Designing a minibinder against a TY-Chap N-terminal domain-containing protein

The target, from an unclassified Actinomadura: MPQDWPDFSARLGRVLAELAPGERSVILIIMDSAEPGCMVQYICGGDGGGTWAEVASNKSLPKHRRLSKDDEQRLRSTGWDKPSGGRWSPVRLPNWSTDRFSDPEADHGVLADMSVTALRDVLRIASPAGLMYDAFDQETGEPVTLGALGVAREPR

The starting binder: QRYYLYEYIFGYGSKKVLRLAYRLAKRFEEKFPKPSEEAVKYVEEILEAYGAGNKEKVREILEEMKKNPDMKKYYELVKDVVEEFLRR

Co-folded model of the target and the binder:
């Protein structure tokens, strides 16, 4: 069990770094146990390696968890790019995202720190004890156990 | 249920398509933040074909854009990014 956010960040960074060079993509979702739509999610490894990461946005967050303008600015200043979508958008990217970690050798500790800022400061999850995760092989759906995270797995 | 939640959250089903979509979104936001509906449709078709692994269809769509006078500026915007991804 991570004792605090710095400990969780270190654990997450190591897990992401271990998954980034993998041949198969692993889906990882870190979420608020009380409201799983409040989450950070990743596609780790596969497709040339590296990591694609997203933070939940107002497109899917419940009304009482909606991000303020200040929350959104905090995500932007942390390195997340705003969602794209709607009539004027040529693409549909409904969540906050970053493509800074497409190199499997990228510093995944930085991605973990960005993720903790989103979870703690923007989504306002009080401690890592309030988190759960799910992880699975993207192609087969086979569950992936990431015990090093130290947080509970989402019940099946 | 899980499949539905996963697909809904990411927007696209694969990292390679997400990365292409991301790069195209940045190009459009910078140069053409209000593209025509026809341009949006071409990009949707490119992403669908690319995600299906149909590189020949992607190139066909680019050629259609090139030949269409109303789409030529959008073709010039996306051509290099799409060609880069086709080489991967």
């Amino acid at each position: 069990m991570p004792q605090d956010w710095p400990d969780f960040s270190a654990r997450l960074g190591r897990v992401l770094a271990e998954l980034a060079p993998g041949e198969r993509s692993v889906i990882l979702i870190i979420m608020d146990s009380a409201e799983p739509g409040c989450m950070v999610q990743y596609i780790c490894g596969g497709d040339g390696g590296g990591t694609w990461a997203e933070v939940a946005s107002n497109k899917s967050l419940p009304k009482h968890r909606r991000l303020s303008k200040d929350d959104e600015q905090r995500l932007r200043s942390t390195g997340w790019d705003k969602p794209s979508g709607g009539r004027w958008s040529p693409v549909r990217l409904p969540n906050w995202s970053t493509d800074r970690f497409s190199d499997p050798e990228a510093d995944h500790g930085v991605l973990a720190d960005m993720s903790v800022t989103a979870l703690r400061d923007v989504l306002r999850i009080a401690s890592p004890a309030g988190l759960m995760y799910d992880a699975f092989d993207q192609e087969t759906g086979e569950p992936v156990t990431l015990g090093a995270l130290g947080v509970a797995r989402e019940p099946r | 249920q899980r499949y539905y939640l996963y697909e809904y959250i990411f927007g696209y089903g694969s990292k390679k398509v997400l990365r292409l979509a991301y790069r195209l979104a940045k190009r459009f936001e910078e140069k053409f933040p209000k593209p025509s509906e026809e341009a949006v449709k071409y990009v949707e078709e490119i992403l669908e074909a690319y995600g299906a692994g149909n590189k020949e269809k992607v190139r066909e769509i680019l050629e259609e854009m090139k030949k269409n006078p109303d789409m030529k500026k959008y073709y010039e915007l996306v051509k290099d990014v799409v060609e880069e991804f086709l080489r991967r």

All structures and effects on binding here are computed estimates, untested by experiment.

Step 1. Binder Tyr12 contacts target Arg92 and Leu93, Arg2 meets Phe136, and Pro33 and Glu44 graze Trp88 and Pro90. Which way do R2P, Y12L, P33R and E44Q shift predicted affinity?

Result: Neither way; predicted affinity is about unchanged. Leu12 loses the tyrosine's contacts, but the binder shifts and its Tyr22 reaches target Leu93, perhaps compensating. The starting binder remains the working design.

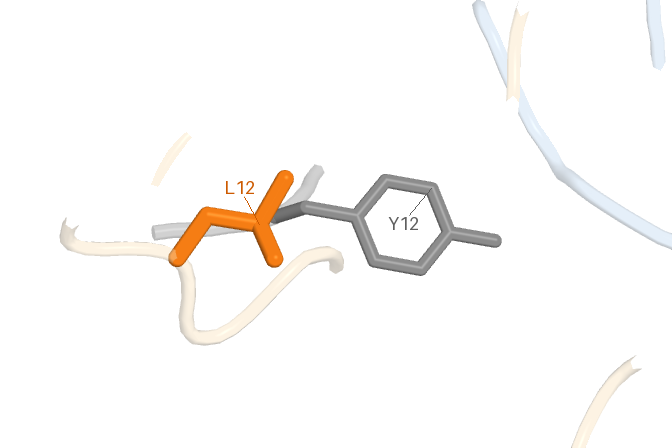
Y12L, with the old binder overlaid on the new pose; close-ups show old side chains gray, new ones orange and target residues blue, though none is near enough here. In every panel, a dashed line is a polar contact in that particular model; the text goes by what most predictions agree on, which may be fewer bonds.

Step 2. Binder Lys26 forms a salt bridge with target Asp81, and Leu47 rests against Val91. Would one anticipate a drop in predicted binding from K26Q with L47Q?

Result: Yes, predicted binding is weaker, and no reliable pose emerges. Losing a charge pair or putting a polar group against valine could each be responsible.

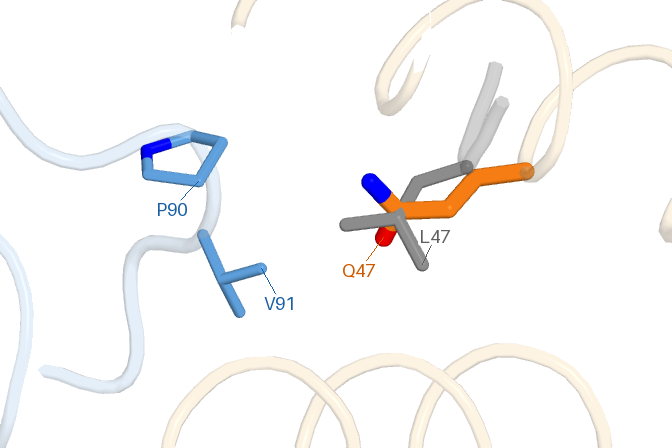
L47Q beside target Pro90 and Val91.

Step 3. Binder Phe28 and Val43 both lie against target Pro90. Would passing over F28Y with V43L mean missing a better predicted binder?

Result: No, predicted binding declines. The pose is uncertain, but both side chains grow and may crowd the proline.

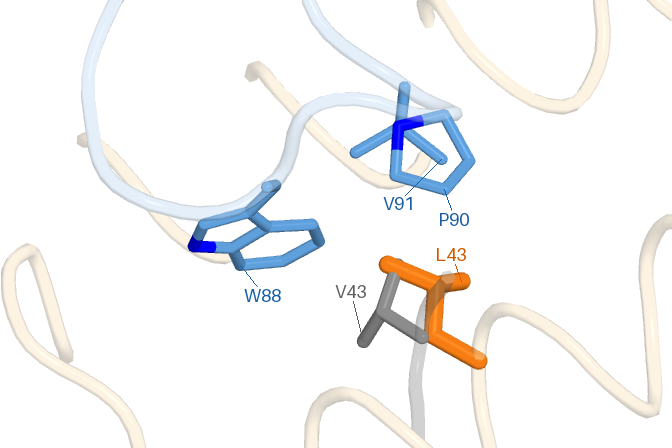
V43L near target Trp88, Pro90 and Val91.

Step 4. Binder Phe10 sits among target strand residues, including Ile27, Ile43 and Trp52. Lys16 touches target Asp47, Phe28 meets Pro90, and Pro35 meets Trp88. Where do F10K, K16H, F28V and P35W send computed affinity?

Result: Predicted affinity stays about level, and the working design stands. In a shifted pose, Lys10 and Val28 lack steady contacts, while His16 and Trp35 hydrogen-bond to the backbone of target Asp47 and Trp88, respectively. Trp35 also covers Ser89 and Pro90, so gains may offset losses.

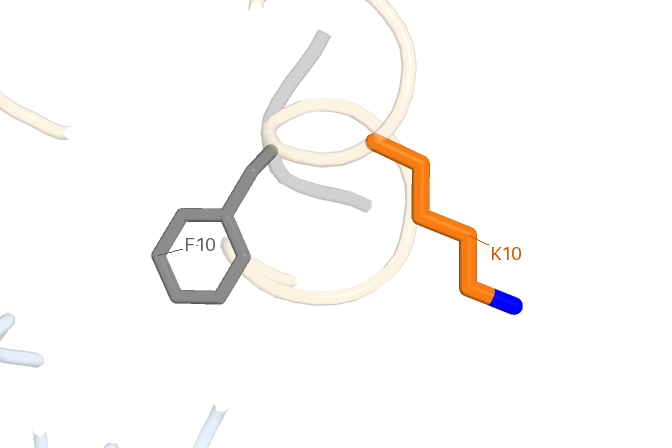
F10K, with the old binder overlaid on the new pose and no target residue near enough to draw.

Step 5. Binder Lys16 lies against target Asp47. Should K16Y alone be expected to weaken binding?

Result: Yes, modelled binding weakens, with no dependable pose. A large neutral ring may suit this acidic loop less well than lysine or the smaller histidine.

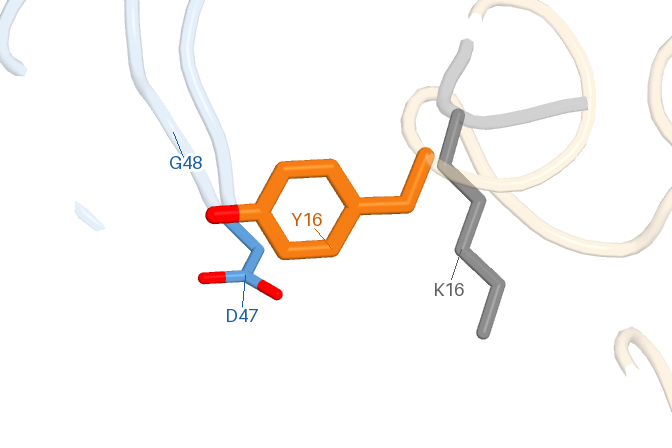
K16Y near target Asp47 and Gly48.

Step 6. Binder Phe10 and Leu18 both contact target Trp52, while Tyr8 and Leu24 skim Ser60 and Val91. Would skipping Y8L, F10M, L18M and L24Q forfeit a better predicted binder?

Result: No, binding is predicted to decline, and the placement is unreliable. Flexible methionines may fit around Trp52 less snugly, though no mutation is isolated.

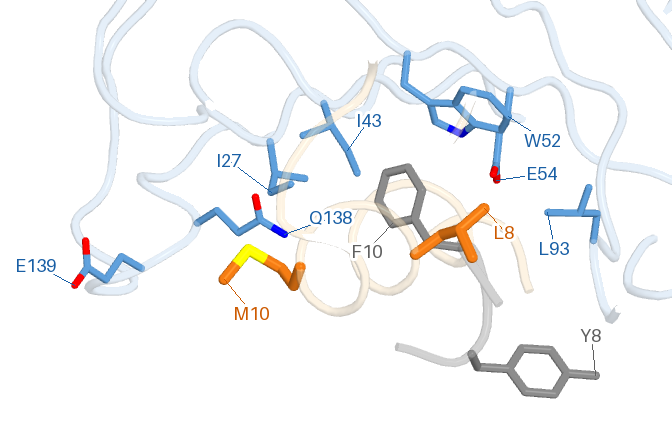
F10M and Y8L, overlaid on the earlier pose, near target Ile27, Ile43, Trp52 and Glu54.

Step 7. Binder Leu5 has no steady target contact, and Ala25 only brushes target Ser84, Val91 and Leu93. Which way do L5N and A25Q move modelled affinity?

Result: Upward; predicted affinity rises, and both mutations enter the working design. Gln25 reaches target Ser84 and Val91 and hydrogen-bonds to Ser89, plausibly filling space that alanine leaves open. Asn5 makes no lasting contact, but an indirect contribution remains possible.

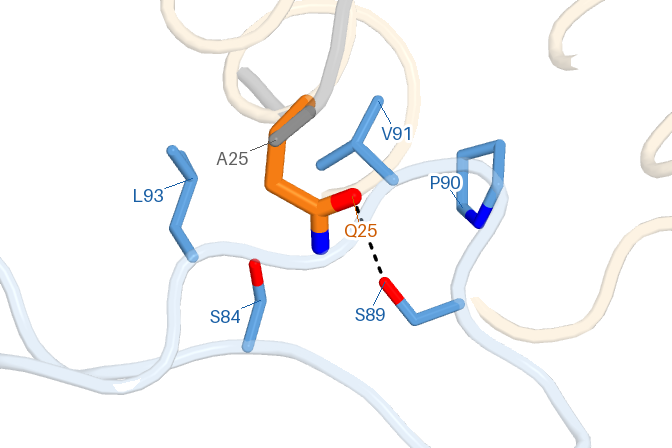
A25Q among target Ser84, Ser89 and Val91.

Step 8. Binder Phe10 and Leu18 flank target Trp52, while Arg19 and Glu29 form salt bridges with target Asp99 and Lys82. Would one anticipate poorer predicted binding from F10Y, L18A, R19A and E29R?

Result: Yes, predicted binding is far poorer, with no trustworthy pose. The alanines remove nonpolar bulk and a charge pair, and Arg29 may repel target Lys82.

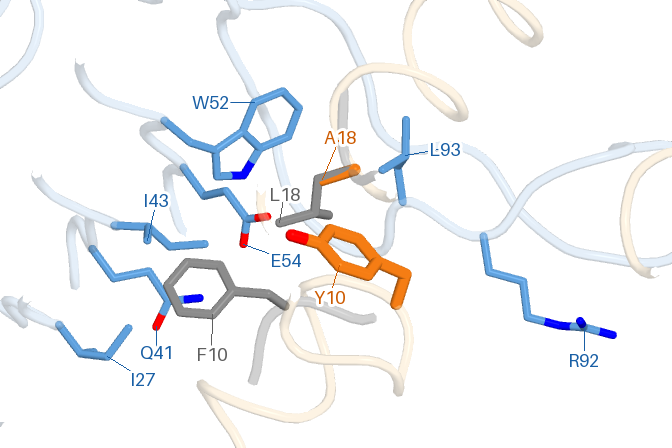
F10Y and L18A, overlaid on the earlier pose, near target Ile43, Trp52 and Glu54.

Step 9. Binder Ser14 grazes target Asp47, and Leu18 leans on Trp52. Would leaving out S14T with L18Q mean missing a predicted improvement?

Result: No, predicted binding falls steeply. Thr14 brushes target Ile43 and Gln138, while Gln18 keeps the Trp52 contact and hydrogen-bonds to Glu54. That bond may not repay the cost of burying a polar amide.

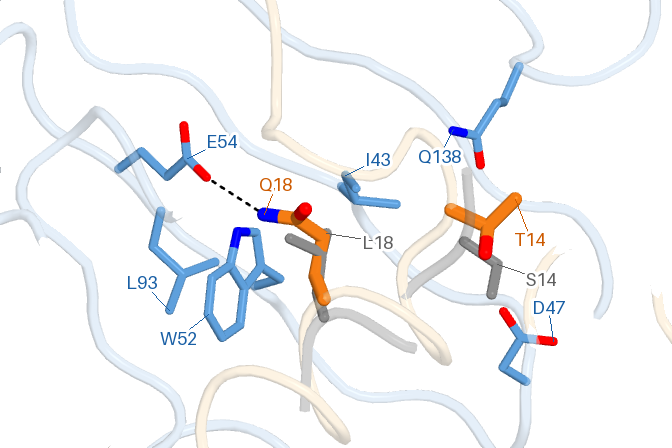
L18Q and S14T near target Ile43, Trp52, Glu54 and Gln138.

Step 10. Binder Ser14, at the fringe of target Asp47, now changes alone. Which way does S14T shift computed affinity?

Result: Downward; predicted affinity drops, though less than in step 9, suggesting that L18Q adds its own penalty. Thr14 again brushes target Ile43 and Gln138, and the contacts do not explain the loss.

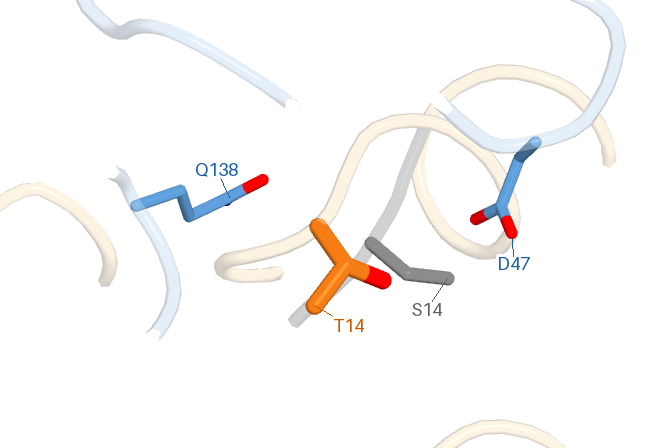
S14T near target Asp47 and Gln138.

Step 11. Binder Tyr22 contacts target Trp52, Leu93 and Asp99 and hydrogen-bonds to Asp81. Val40 meets target Pro90, Glu44 grazes it, and Glu7 has no steady partner. Should E7R, Y22F, V40T and E44Q be expected to weaken binding?

Result: No, better binding is expected, and all four join the working design. Arg7 forms a salt bridge with target Glu154, touches Met31 and Pro36, and makes a backbone hydrogen bond to Gln41. Phe22 keeps the ring's contacts without the hydrogen bond, and Thr40 and Gln44 stay by Pro90. The new charge pair may help, but credit cannot be divided.

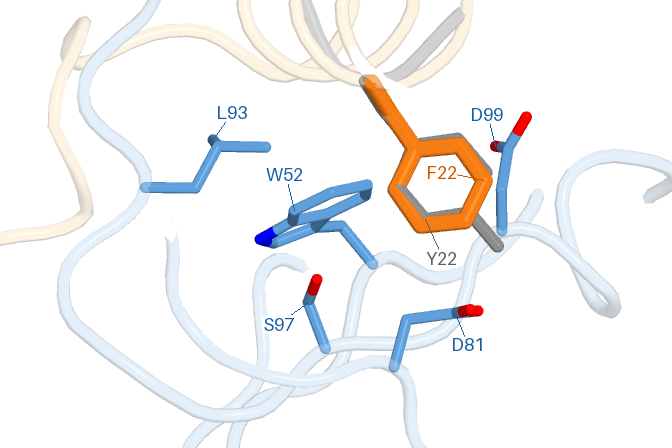
Y22F among target Trp52, Asp81, Leu93 and Asp99.

Step 12. Binder Ala21 touches target Val91, Lys26 pairs with Asp81, Gln44 skims Pro90, and Arg2 lacks a steady contact. Would discarding R2Y, A21S, K26I and Q44E lose a better predicted binder?

Result: No, modelled binding is much weaker and the pose is unresolved. As in step 2, the Lys26 salt bridge is removed alongside other changes, making it a suspect.

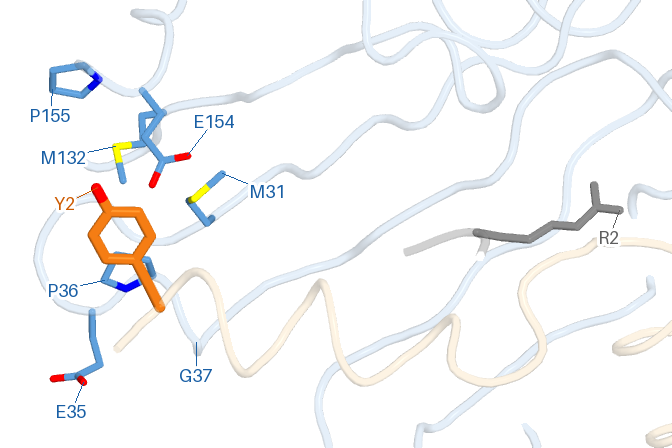
R2Y, overlaid on the earlier pose, near target Met31, Pro36 and Glu154.

Step 13. Binder Lys15 lies along target Ile43, Thr51 and Trp52 and hydrogen-bonds to the backbone of Gly45, Gly46, Gly49 and Gly50. Gly13 bonds to target Gln138, Gln25 bonds to Ser89, and Gln44 grazes Pro90. Where do G13N, K15I, Q25N and Q44L take modelled affinity?

Result: Downward, by prediction. Asn13 keeps its backbone bond, Asn25 bonds to target Ser84 and Val91, and Leu44 reaches Val91. Ile15 still meets Ile43 and Trp52 but cannot bond to the glycine loop, the likeliest cost.

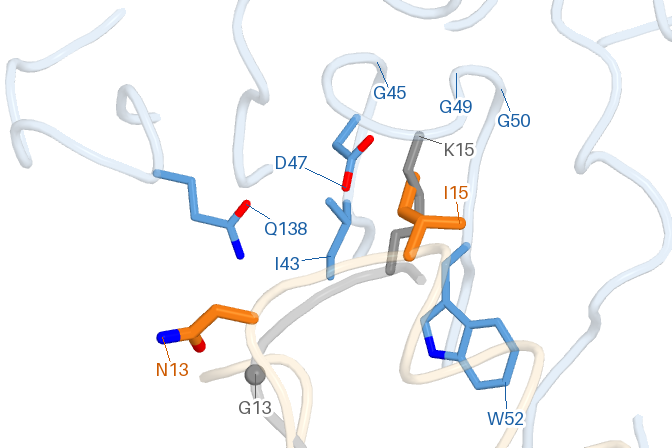
K15I and G13N near target Ile43, Trp52, Gln138 and the glycine loop.

Step 14. Binder Lys16 now only brushes target Asp47, and Phe22 sits among Trp52, Asp81, Leu93 and Asp99. Would one anticipate a fall in computed binding from K16I with F22W?

Result: Yes, computed binding is weaker. Trp22 keeps those neighbors and adds a hydrogen bond to Asp81, while Ile16 stays marginal. The larger ring or the lost charge near Asp47 could be responsible.

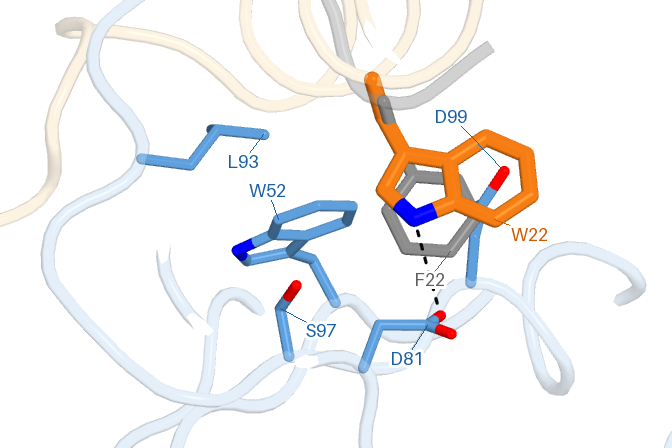
F22W among target Trp52, Asp81, Leu93 and Asp99.

Step 15. Binder Tyr8 lightly touches target Ile27, Ile29 and Gln41, and Lys15 bonds into the glycine loop. Would setting aside Y8F with K15R mean missing a better predicted binder?

Result: No, predicted binding declines. Phe8 meets target Ile29 and Phe136, and Arg15 still bonds to the loop, exchanging Gly50 for Asp47. Lysine's compact tip may fit better, though the contacts leave the cause unclear.

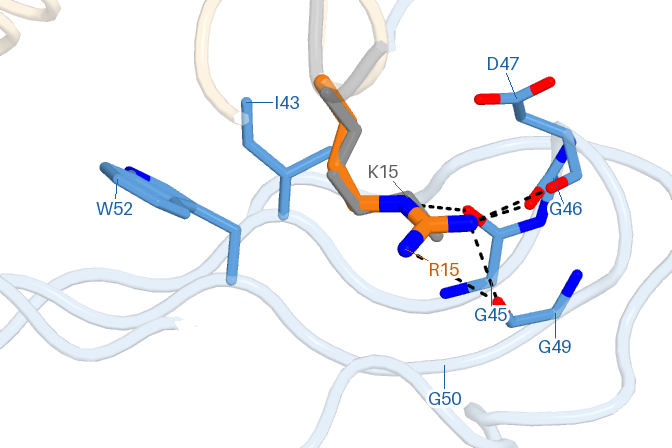
K15R beside target Trp52 and the loop from Gly45 to Gly50.

Step 16. Binder Tyr6 rests against target Gly37. Which way does Y6R shift predicted affinity?

Result: Upward; predicted affinity rises, and Y6R enters the working design. Arg6 has no steady contact, while binder Arg19 gains a hydrogen bond to target Ser102 and some contacts elsewhere disappear. Long-range attraction to the acidic target is possible, but the contacts offer no clear explanation.

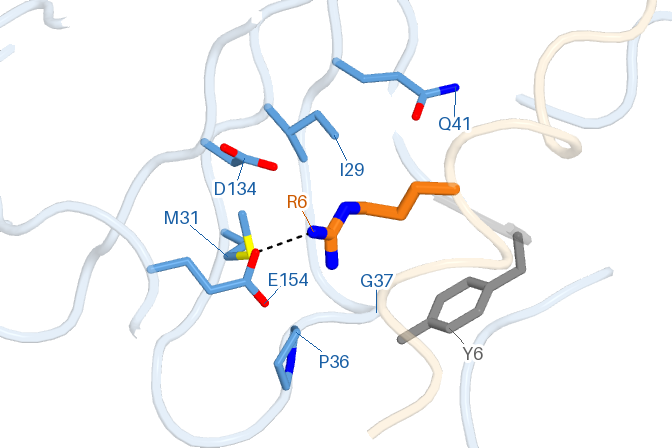
Y6R near target Gly37, Asp134 and Glu154.

Step 17. Binder Arg2 has no lasting target contact. Should R2N be expected to weaken binding?

Result: No, comparable binding is expected. Asn2 is equally unengaged, which probably explains the tolerance. The working design keeps Arg2.

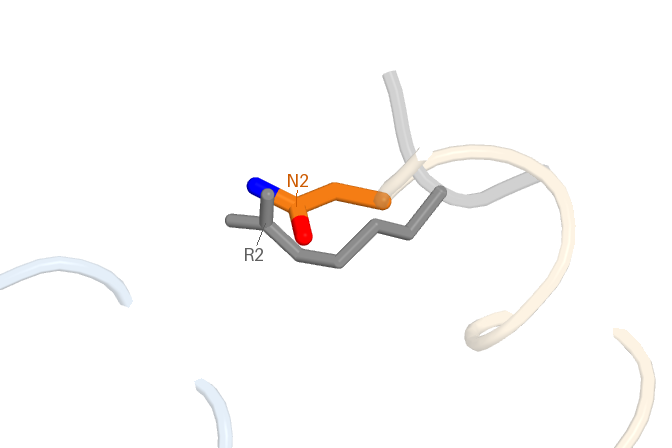
R2N, with no target residue near enough to draw.

The best design comes from step 16 and carries L5N, Y6R, E7R, Y22F, A25Q, V40T and E44Q. It has a confidently modelled interface and is predicted to bind far better than the start.

Its sequence: QRYYNRRYIFGYGSKKVLRLAFRLQKRFEEKFPKPSEEATKYVQEILEAYGAGNKEKVREILEEMKKNPDMKKYYELVKDVVEEFLRR

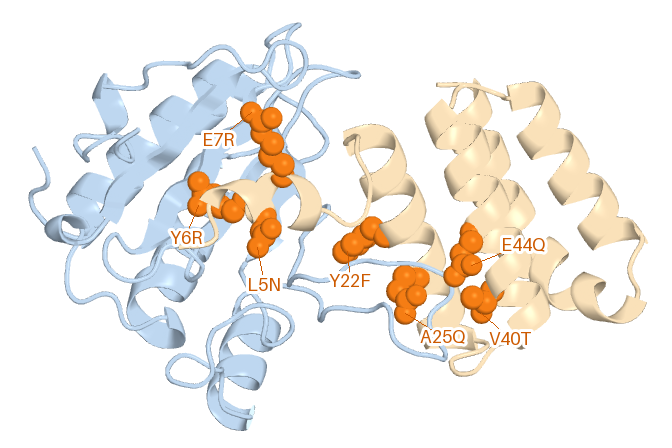
The final complex, with the target pale blue, the binder pale orange and side chains changed from the start as orange spheres.

The predictions favor nonpolar side chains around target Trp52: binder Leu18, Phe22 and Phe10, although a shifted pose can do without the last. They favor lysine at binder position 15 for the glycine loop, serine at 14, and Lys16 near target Asp47. Binder Lys26 and Glu29 supply opposite charges to target Asp81 and Lys82, while Arg19 bonds to Gly49 and Ser102.

Along the target loop from Ser84 to Val91, the favored design places hydrogen-bonding Gln25 beside Ala21, Phe28, Thr40, Val43 and Leu47, which cover Pro90 and Val91. Arginines at binder positions 6 and 7 accompany predicted gains, though neither is among the final model's firm contacts.

The predictions argue against threonine at binder position 14, tyrosine at 16 and glutamine at 18. Less certainly, since these changes come in groups, they discourage replacing Lys15 or Lys26 and enlarging positions 22 or 43. An added hydrogen bond does not by itself assure better predicted binding.